The target was a bacterial YdhG-like domain-containing protein.

Target sequence: MEKEKTVEAYLTKNENWRNELEKLRAILLRTELTEAIKWGIPTYMAHGKKILAMGAFKHHVALWFHNGVFLKDEKNVLINANEEKTRGLRQWRFASADEIDADLVYRYVLEAIQNQKEGKEIKPESKKISMPVELKEALDTDKELKSEFFALSPGKQKEYAEFIGSAKQESTRNTRLEKCKPIILTSKGLHEKYRK

Starting minibinder: MTNREELVEVARELLEEVQKVYIDPDLPEEIAWIIAQISFDLEEFLEEGILQLYALKTEEDVKMAEQPMTEKQKKLLREVIKLKAKE

The two are predicted to dock like this:
Amino acid sequence: MEKEKTVEAYLTKNENWRNELEKLRAILLRTELTEAIKWGIPTYMAHGKKILAMGAFKHHVALWFHNGVFLKDEKNVLINANEEKTRGLRQWRFASADEIDADLVYRYVLEAIQNQKEGKEIKPESKKISMPVELKEALDTDKELKSEFFALSPGKQKEYAEFIGSAKQESTRNTRLEKCKPIILTSKGLHEKYRK
Amino acid sequence: MTNREELVEVARELLEEVQKVYIDPDLPEEIAWIIAQISFDLEEFLEEGILQLYALKTEEDVKMAEQPMTEKQKKLLREVIKLKAKE
Repeated sequence: MEKEKTVEAYLTKNENWRNELEKLRAILLRTELTEAIKWGIPTYMAHGKKILAMGAFKHHVALWFHNGVFLKDEKNVLINANEEKTRGLRQWRFASADEIDADLVYRYVLEAIQNQKEGKEIKPESKKISMPVELKEALDTDKELKSEFFALSPGKQKEYAEFIGSAKQESTRNTRLEKCKPIILTSKGLHEKYRK
Repeated sequence: MTNREELVEVARELLEEVQKVYIDPDLPEEIAWIIAQISFDLEEFLEEGILQLYALKTEEDVKMAEQPMTEKQKKLLREVIKLKAKE
């Protein structure tokens, strides 16, 4: 974390992009964002979260919007270079200071801040837990087991489902299920050590 | 220590270390992206309990992420991947 301690040091180290970086920085500093260095690059935060970063690369400078997927992007300036590898991250690239439309950048940044204020974010909890049939049947027929299982955190539920379901043989899945039942009924995770 | 408890401990250490990875201006930008996504995924895991490692789908992806890393950082990344695969 100690390679670039200040944004001023970053600008000095990237003199070939200084004009572009200073223009972008001036826009960002007009907002409520706080400025810091993360990954050795200028990073801007609001409401307890990273909103965007500004960085110099070989052929351009870029703004990295952490949750850029929620920006309307009516001017179609944002890039998602690999849809399979990024979730919400979007880039806006500038090859020169002339490409920086200060009013447009300012509006995008204000929208990004507002989206964070509204709590827009990609959450992993929309994923369904893959439930082995043996576990599903047990939960459907035993109300106490069902109540205790769904009272567990999503992470603990996943632990049980994966432990039971990863066995290739039905007989092994059933054996694992029977071992899990008493543990579930004490409101514990599969691998949780006792604390008391 | 359980696999889950060990995953949490190693993921926390990796998150601290990955934020120290220096994004050199000469580094291919795609690699910087992968590093940032790993950091976000680790933060989400520690808050929500589900680890996705969304940017690391192949061994080549892992090697790209490792390019700017120290040996300590590479070891932690590989350990998180190994522990996640055991879940």

All structures and binding effects described here were computed, and none has been tested by experiment.

## Round 1: Tyr54Arg

Binder Tyr54, in a loop, lay against target Glu84, Lys85, Thr86 and Arg87 and hydrogen-bonded to the Glu83 backbone. With arginine there, the modelled interaction got much weaker, and the starting design remained the template. The variant could not be placed reliably on the target. A positive charge beside Lys85 and Arg87 may have been repelled.

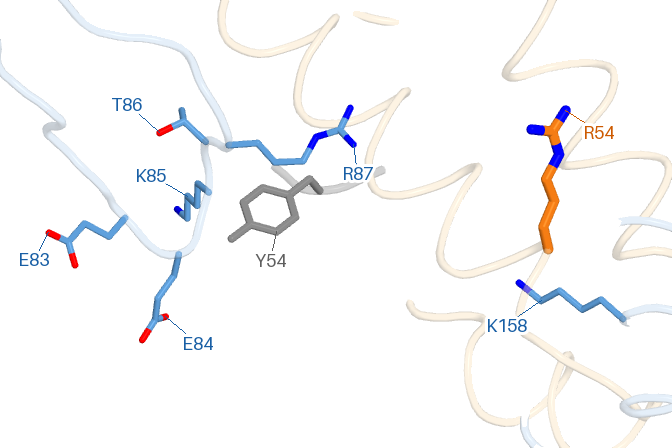
Tyr54Arg overlaid on the template's pose, with the old side chain in gray, the new one in orange and target residues, including Glu83 through Arg87, in blue. Dashes in these pictures mark polar contacts in a single prediction; only those that persist from model to model count as bonds in the text.

## Round 2: Ala55Trp

In the same binder loop, Ala55 rested against target Lys85. Tryptophan came out behind in the prediction and was dropped. No dependable binding geometry emerged, perhaps because the bulky ring did not fit where a methyl group had.

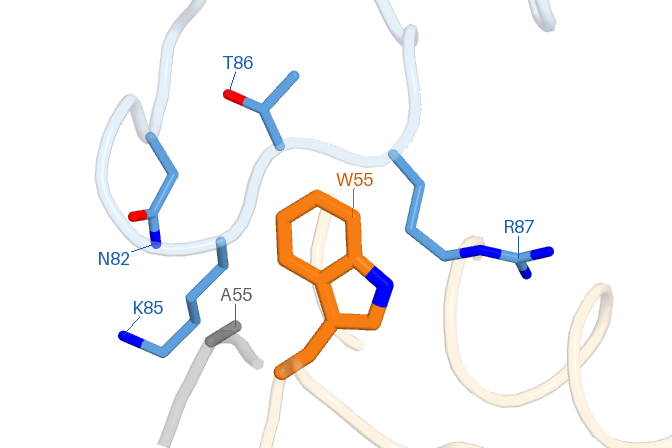
Ala55Trp beside target Asn82, Lys85, Thr86 and Arg87.

## Round 3: Gln19Glu

Gln19, on the binder's first helix, only grazed target Trp39 and Lys50. Glutamate was predicted to be beneficial and entered the template. It formed salt bridges with target Lys38 and Lys50 and a backbone hydrogen bond with Trp39, while binder Glu29 lost a hydrogen bond to target Gln91. The likely gain came from giving two lysines an opposite charge with almost no change in size.

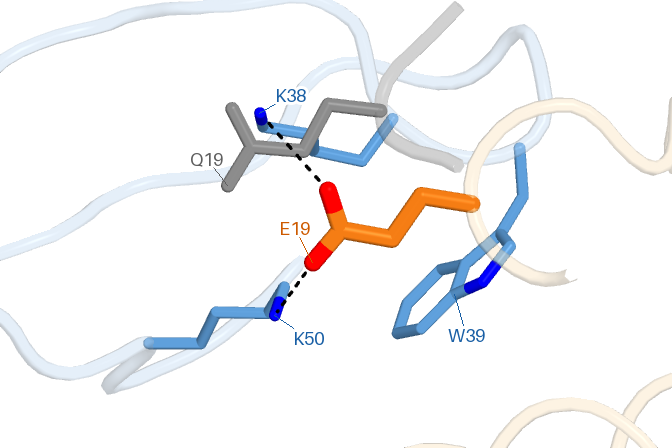
Gln19Glu with target Lys38, Trp39 and Lys50.

## Round 4: Tyr54Ser

Binder Tyr54, which ran along the target loop from Glu83 to Arg87, was cut down to serine. The prediction hardly moved, and tyrosine stayed. Serine touched only Arg87, and a few contacts rearranged elsewhere. Despite its broad footprint, the aromatic ring appeared dispensable.

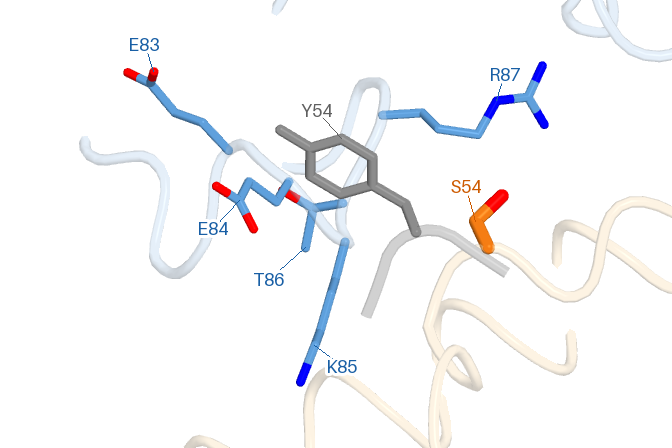
Tyr54Ser next to target residues Glu83 through Arg87.

## Round 5: Pro25Ser

The binder's loop residue Pro25 made only glancing contact with target Asn14, Ala56, Phe57 and Lys58. Serine came out far behind in the prediction and was discarded. The model found no convincing bound arrangement. Proline restricts the backbone, so it may have held this loop in a shape that suited the target.

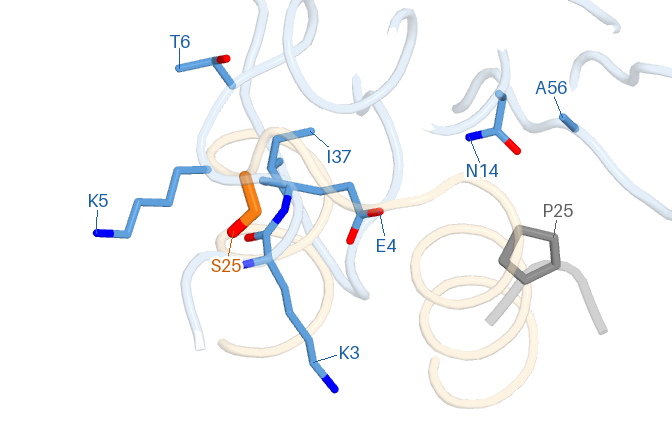
Pro25Ser overlaid on the template's pose, near target residues including Asn14 and Ala56.

## Round 6: Glu44Asp

On the binder's second helix, Glu44 formed a salt bridge with target Arg87 and touched Pro124. Shortening it to aspartate was predicted to be neutral, so the template was unchanged. Aspartate lost both contacts and merely brushed target Lys49. The bridge may have mattered little because binder Asp41 also paired with Arg87.

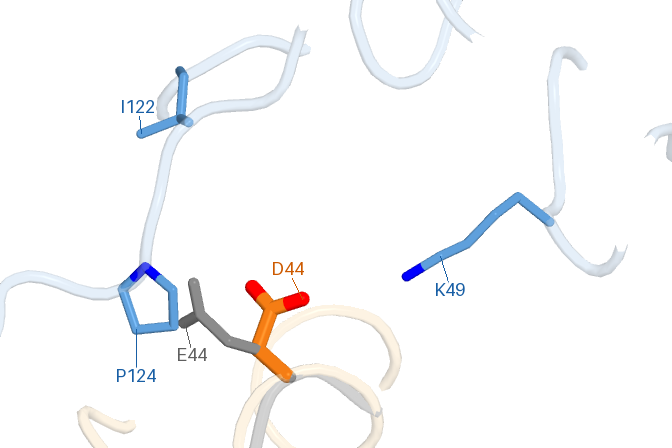
Glu44Asp with target Lys49, Ile122 and Pro124, the old binder overlaid on the new pose.

## Round 7: Ser39Ile

Binder Ser39, also on the second helix, sat against target Trp39. Isoleucine made the modelled interaction weaker and was not kept. It still touched Trp39, but the binder shifted. Binder Trp33 gained contacts, while binder Ile23 lost its backbone hydrogen bond to target Trp39 and its contact with Trp64. The branched side chain plausibly disturbed a close fit.

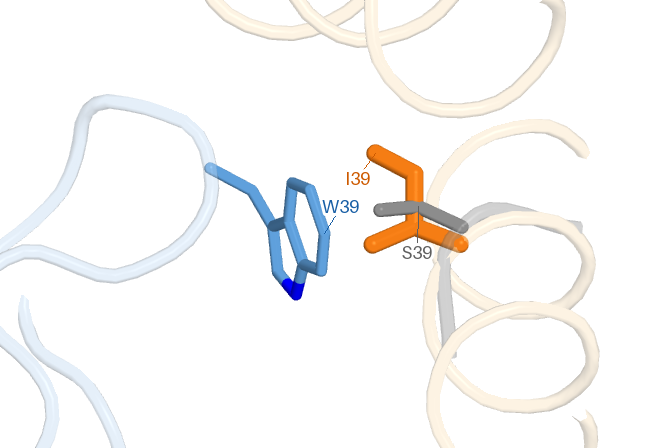
Ser39Ile against target Trp39, with the old binder superimposed on the new pose.

## Round 8: Tyr22His

Tyr22, in a binder loop, hydrogen-bonded to target Lys13 and leaned on Gly40. Histidine came out ahead in the prediction and was carried forward. It retained Gly40 and touched target Glu4, while binder Pro25 settled against target Ala56 and Phe57. The smaller ring may have let the loop seat more closely, outweighing the lost hydrogen bond.

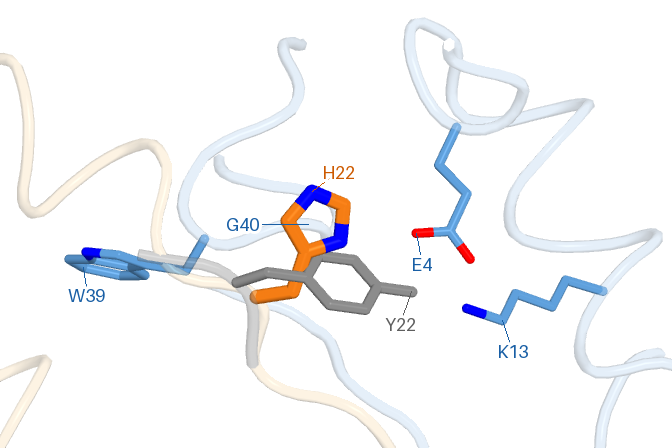
Tyr22His among target Glu4, Lys13, Trp39 and Gly40.

## Round 9: Glu5Trp

Early in the binder's first helix, Glu5 scarcely reached target Lys193. Tryptophan was predicted to be strongly deleterious, and glutamate stayed. The variant had no trustworthy position on the target, and the faint original contact did not explain so large a loss.

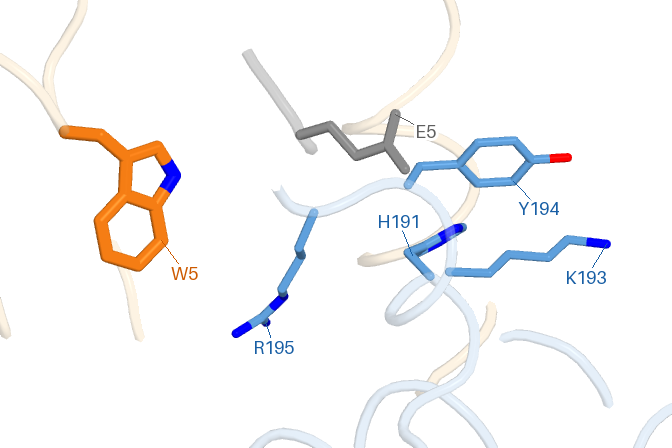
Glu5Trp overlaid on the template's pose, near target His191, Lys193, Tyr194 and Arg195.

## Round 10: Glu19Ile

Binder Glu19 bridged to target Lys38 and Lys50 and shared a backbone hydrogen bond with Trp39. The modelled interaction became far weaker with isoleucine, which was rejected. No reliable complex emerged. Together with the earlier glutamine comparison, this suggested that negative charge was what counted here.

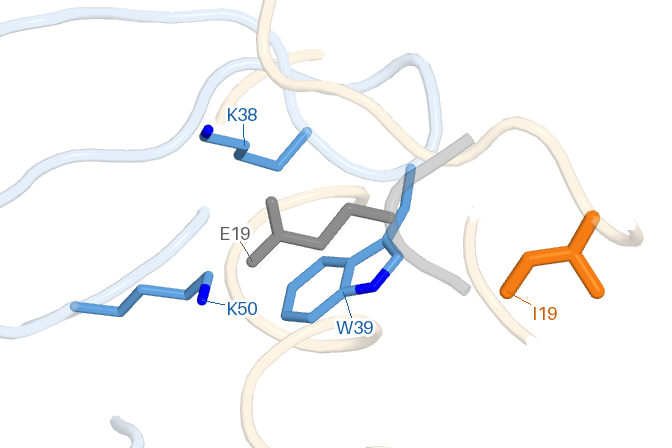
Glu19Ile placed on the template's pose beside target Lys38, Trp39 and Lys50.

## Round 11: Ser39Val

Binder Ser39, still against target Trp39, was changed to valine. This variant fell far behind in the prediction and was set aside. Valine kept the Trp39 contact, but neighboring binder Phe40 lost its own, and binder Glu48 lost a backbone hydrogen bond to target Gly155. Valine and isoleucine both branch next to the backbone, which may suit this helical site poorly. Why the smaller one fared worse was unclear.

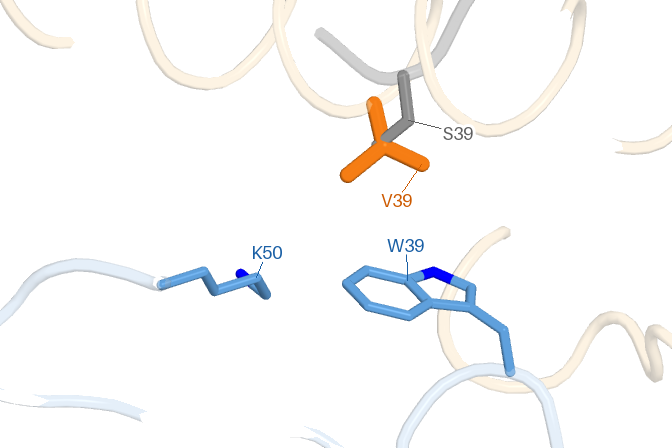
Ser39Val with target Trp39 and Lys50.

## Round 12: Arg4Asn

Arg4, on the binder's first helix, had only marginal contact with target Glu159. Asparagine left the modelled interaction about the same and was not adopted. It made no lasting target contact, as expected of a peripheral position. Elsewhere, binder Ser39 gained a hydrogen bond to target Trp39, and binder Glu48 lost its bond to target Gly155.

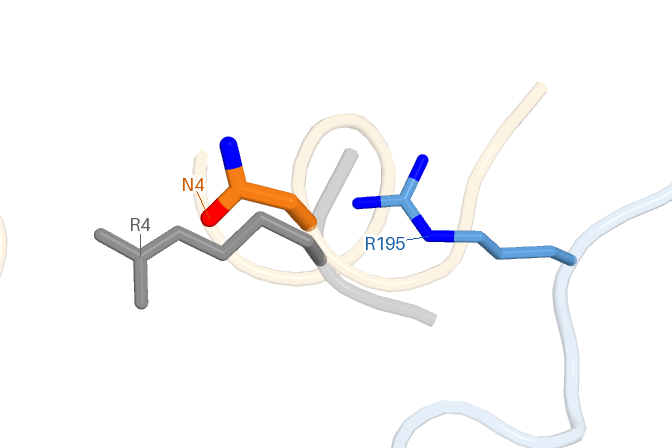
Arg4Asn near target Arg195, with the old binder overlaid on the new pose.

## Round 13: Ala36Met

From the binder's second helix, Ala36 touched target Trp39 and Trp64. With methionine, the modelled interaction got much stronger, and the mutation joined the template. Methionine contacted both tryptophans and also reached target Leu89, so its flexible, nonpolar chain probably filled space that alanine had left empty. Among other adjustments, binder Trp33 gained contact with target Arg90, binder Ser39 hydrogen-bonded to target Trp39, and binder Ile23 lost contact with target Trp64.

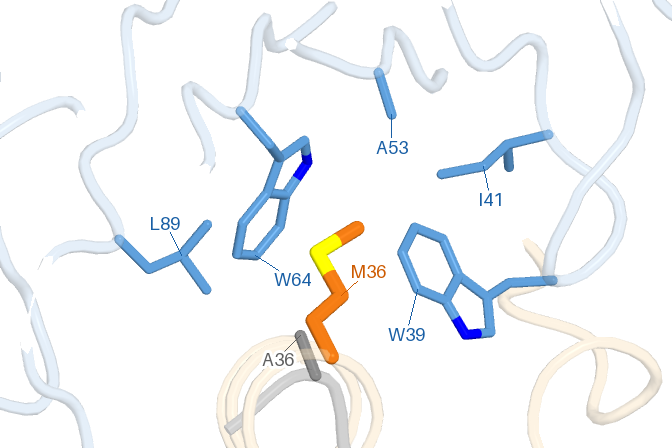
Ala36Met among target Trp39, Ile41, Ala53, Trp64 and Leu89.

## Round 14: Tyr54Gln

Binder Tyr54 now rested on target Lys85, Thr86 and Arg87. Glutamine was predicted to be highly deleterious, leaving tyrosine in place. The model gave no credible placement for this variant. Because glutamine is uncharged, repulsion alone could not account for the losses at this position. Long, flexible side chains may fit poorly where both tyrosine and serine were tolerated, though the contacts did not settle this.

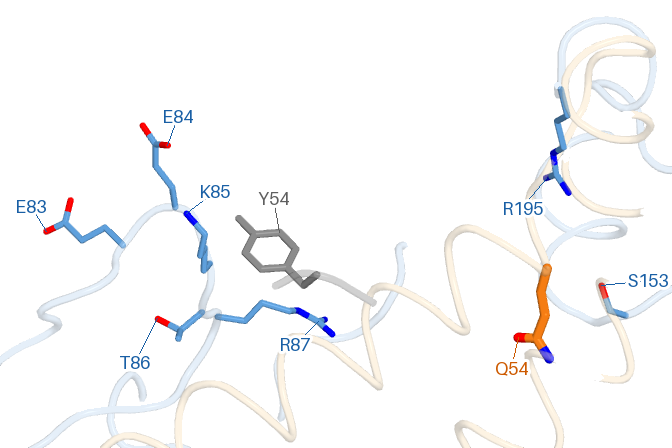
Tyr54Gln overlaid on the template's pose, with target residues including Glu83 through Arg87.

## Round 15: His22Glu

Binder His22 lay against target Gly40. Glutamate came out level in the prediction, so histidine stayed. The new side chain formed salt bridges with target Lys5 and Lys13, but binder Asp24 lost its own bridge to Lys13. The gains and losses may simply have cancelled.

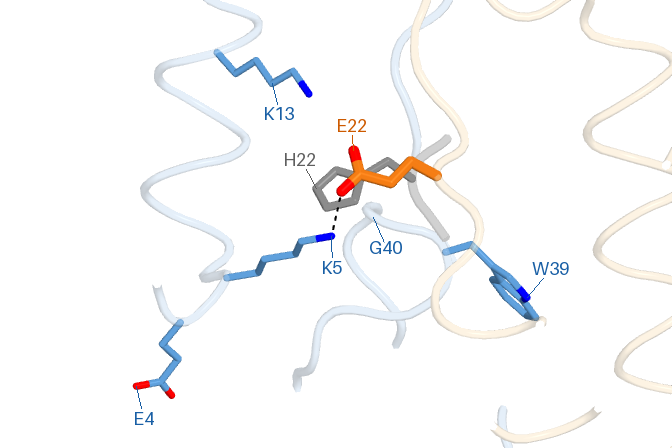
His22Glu with target Glu4, Lys5, Lys13, Trp39 and Gly40.

## The final design

The best design combined Gln19Glu, Tyr22His and Ala36Met. It came out far ahead of the start in the prediction, with a confidently modelled interface.

Final sequence: MTNREELVEVARELLEEVEKVHIDPDLPEEIAWIIMQISFDLEEFLEEGILQLYALKTEEDVKMAEQPMTEKQKKLLREVIKLKAKE

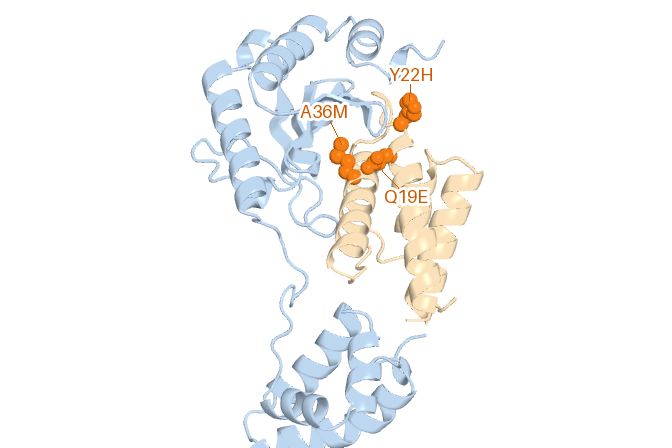
The final complex, with the target in pale blue, the binder in pale orange and the Gln19Glu, Tyr22His and Ala36Met side chains as orange spheres.

## What this target wants

The predictions favor a nonpolar center on the binder's second helix, where Trp33, Met36 and Phe40 cover target Trp39, Trp64 and Leu89. Position 36 does much better with methionine's reach, while binder position 39 prefers small serine to branched valine or isoleucine.

Around that center, the models favor acidic binder residues facing basic target ones, most clearly Glu19 against Lys38 and Lys50. Binder Glu29, Asp41, Glu43 and Glu47 also form salt bridges, although they were never varied. Not every bridge matters, as the neutral trades at positions 22 and 44 suggest.

In the binder's loops, the predictions favor histidine or glutamate at 22, proline at 25, and tyrosine or serine at 54. They argue against removing the charge at 19, placing arginine or glutamine at 54, and introducing tryptophan at 5 or 55.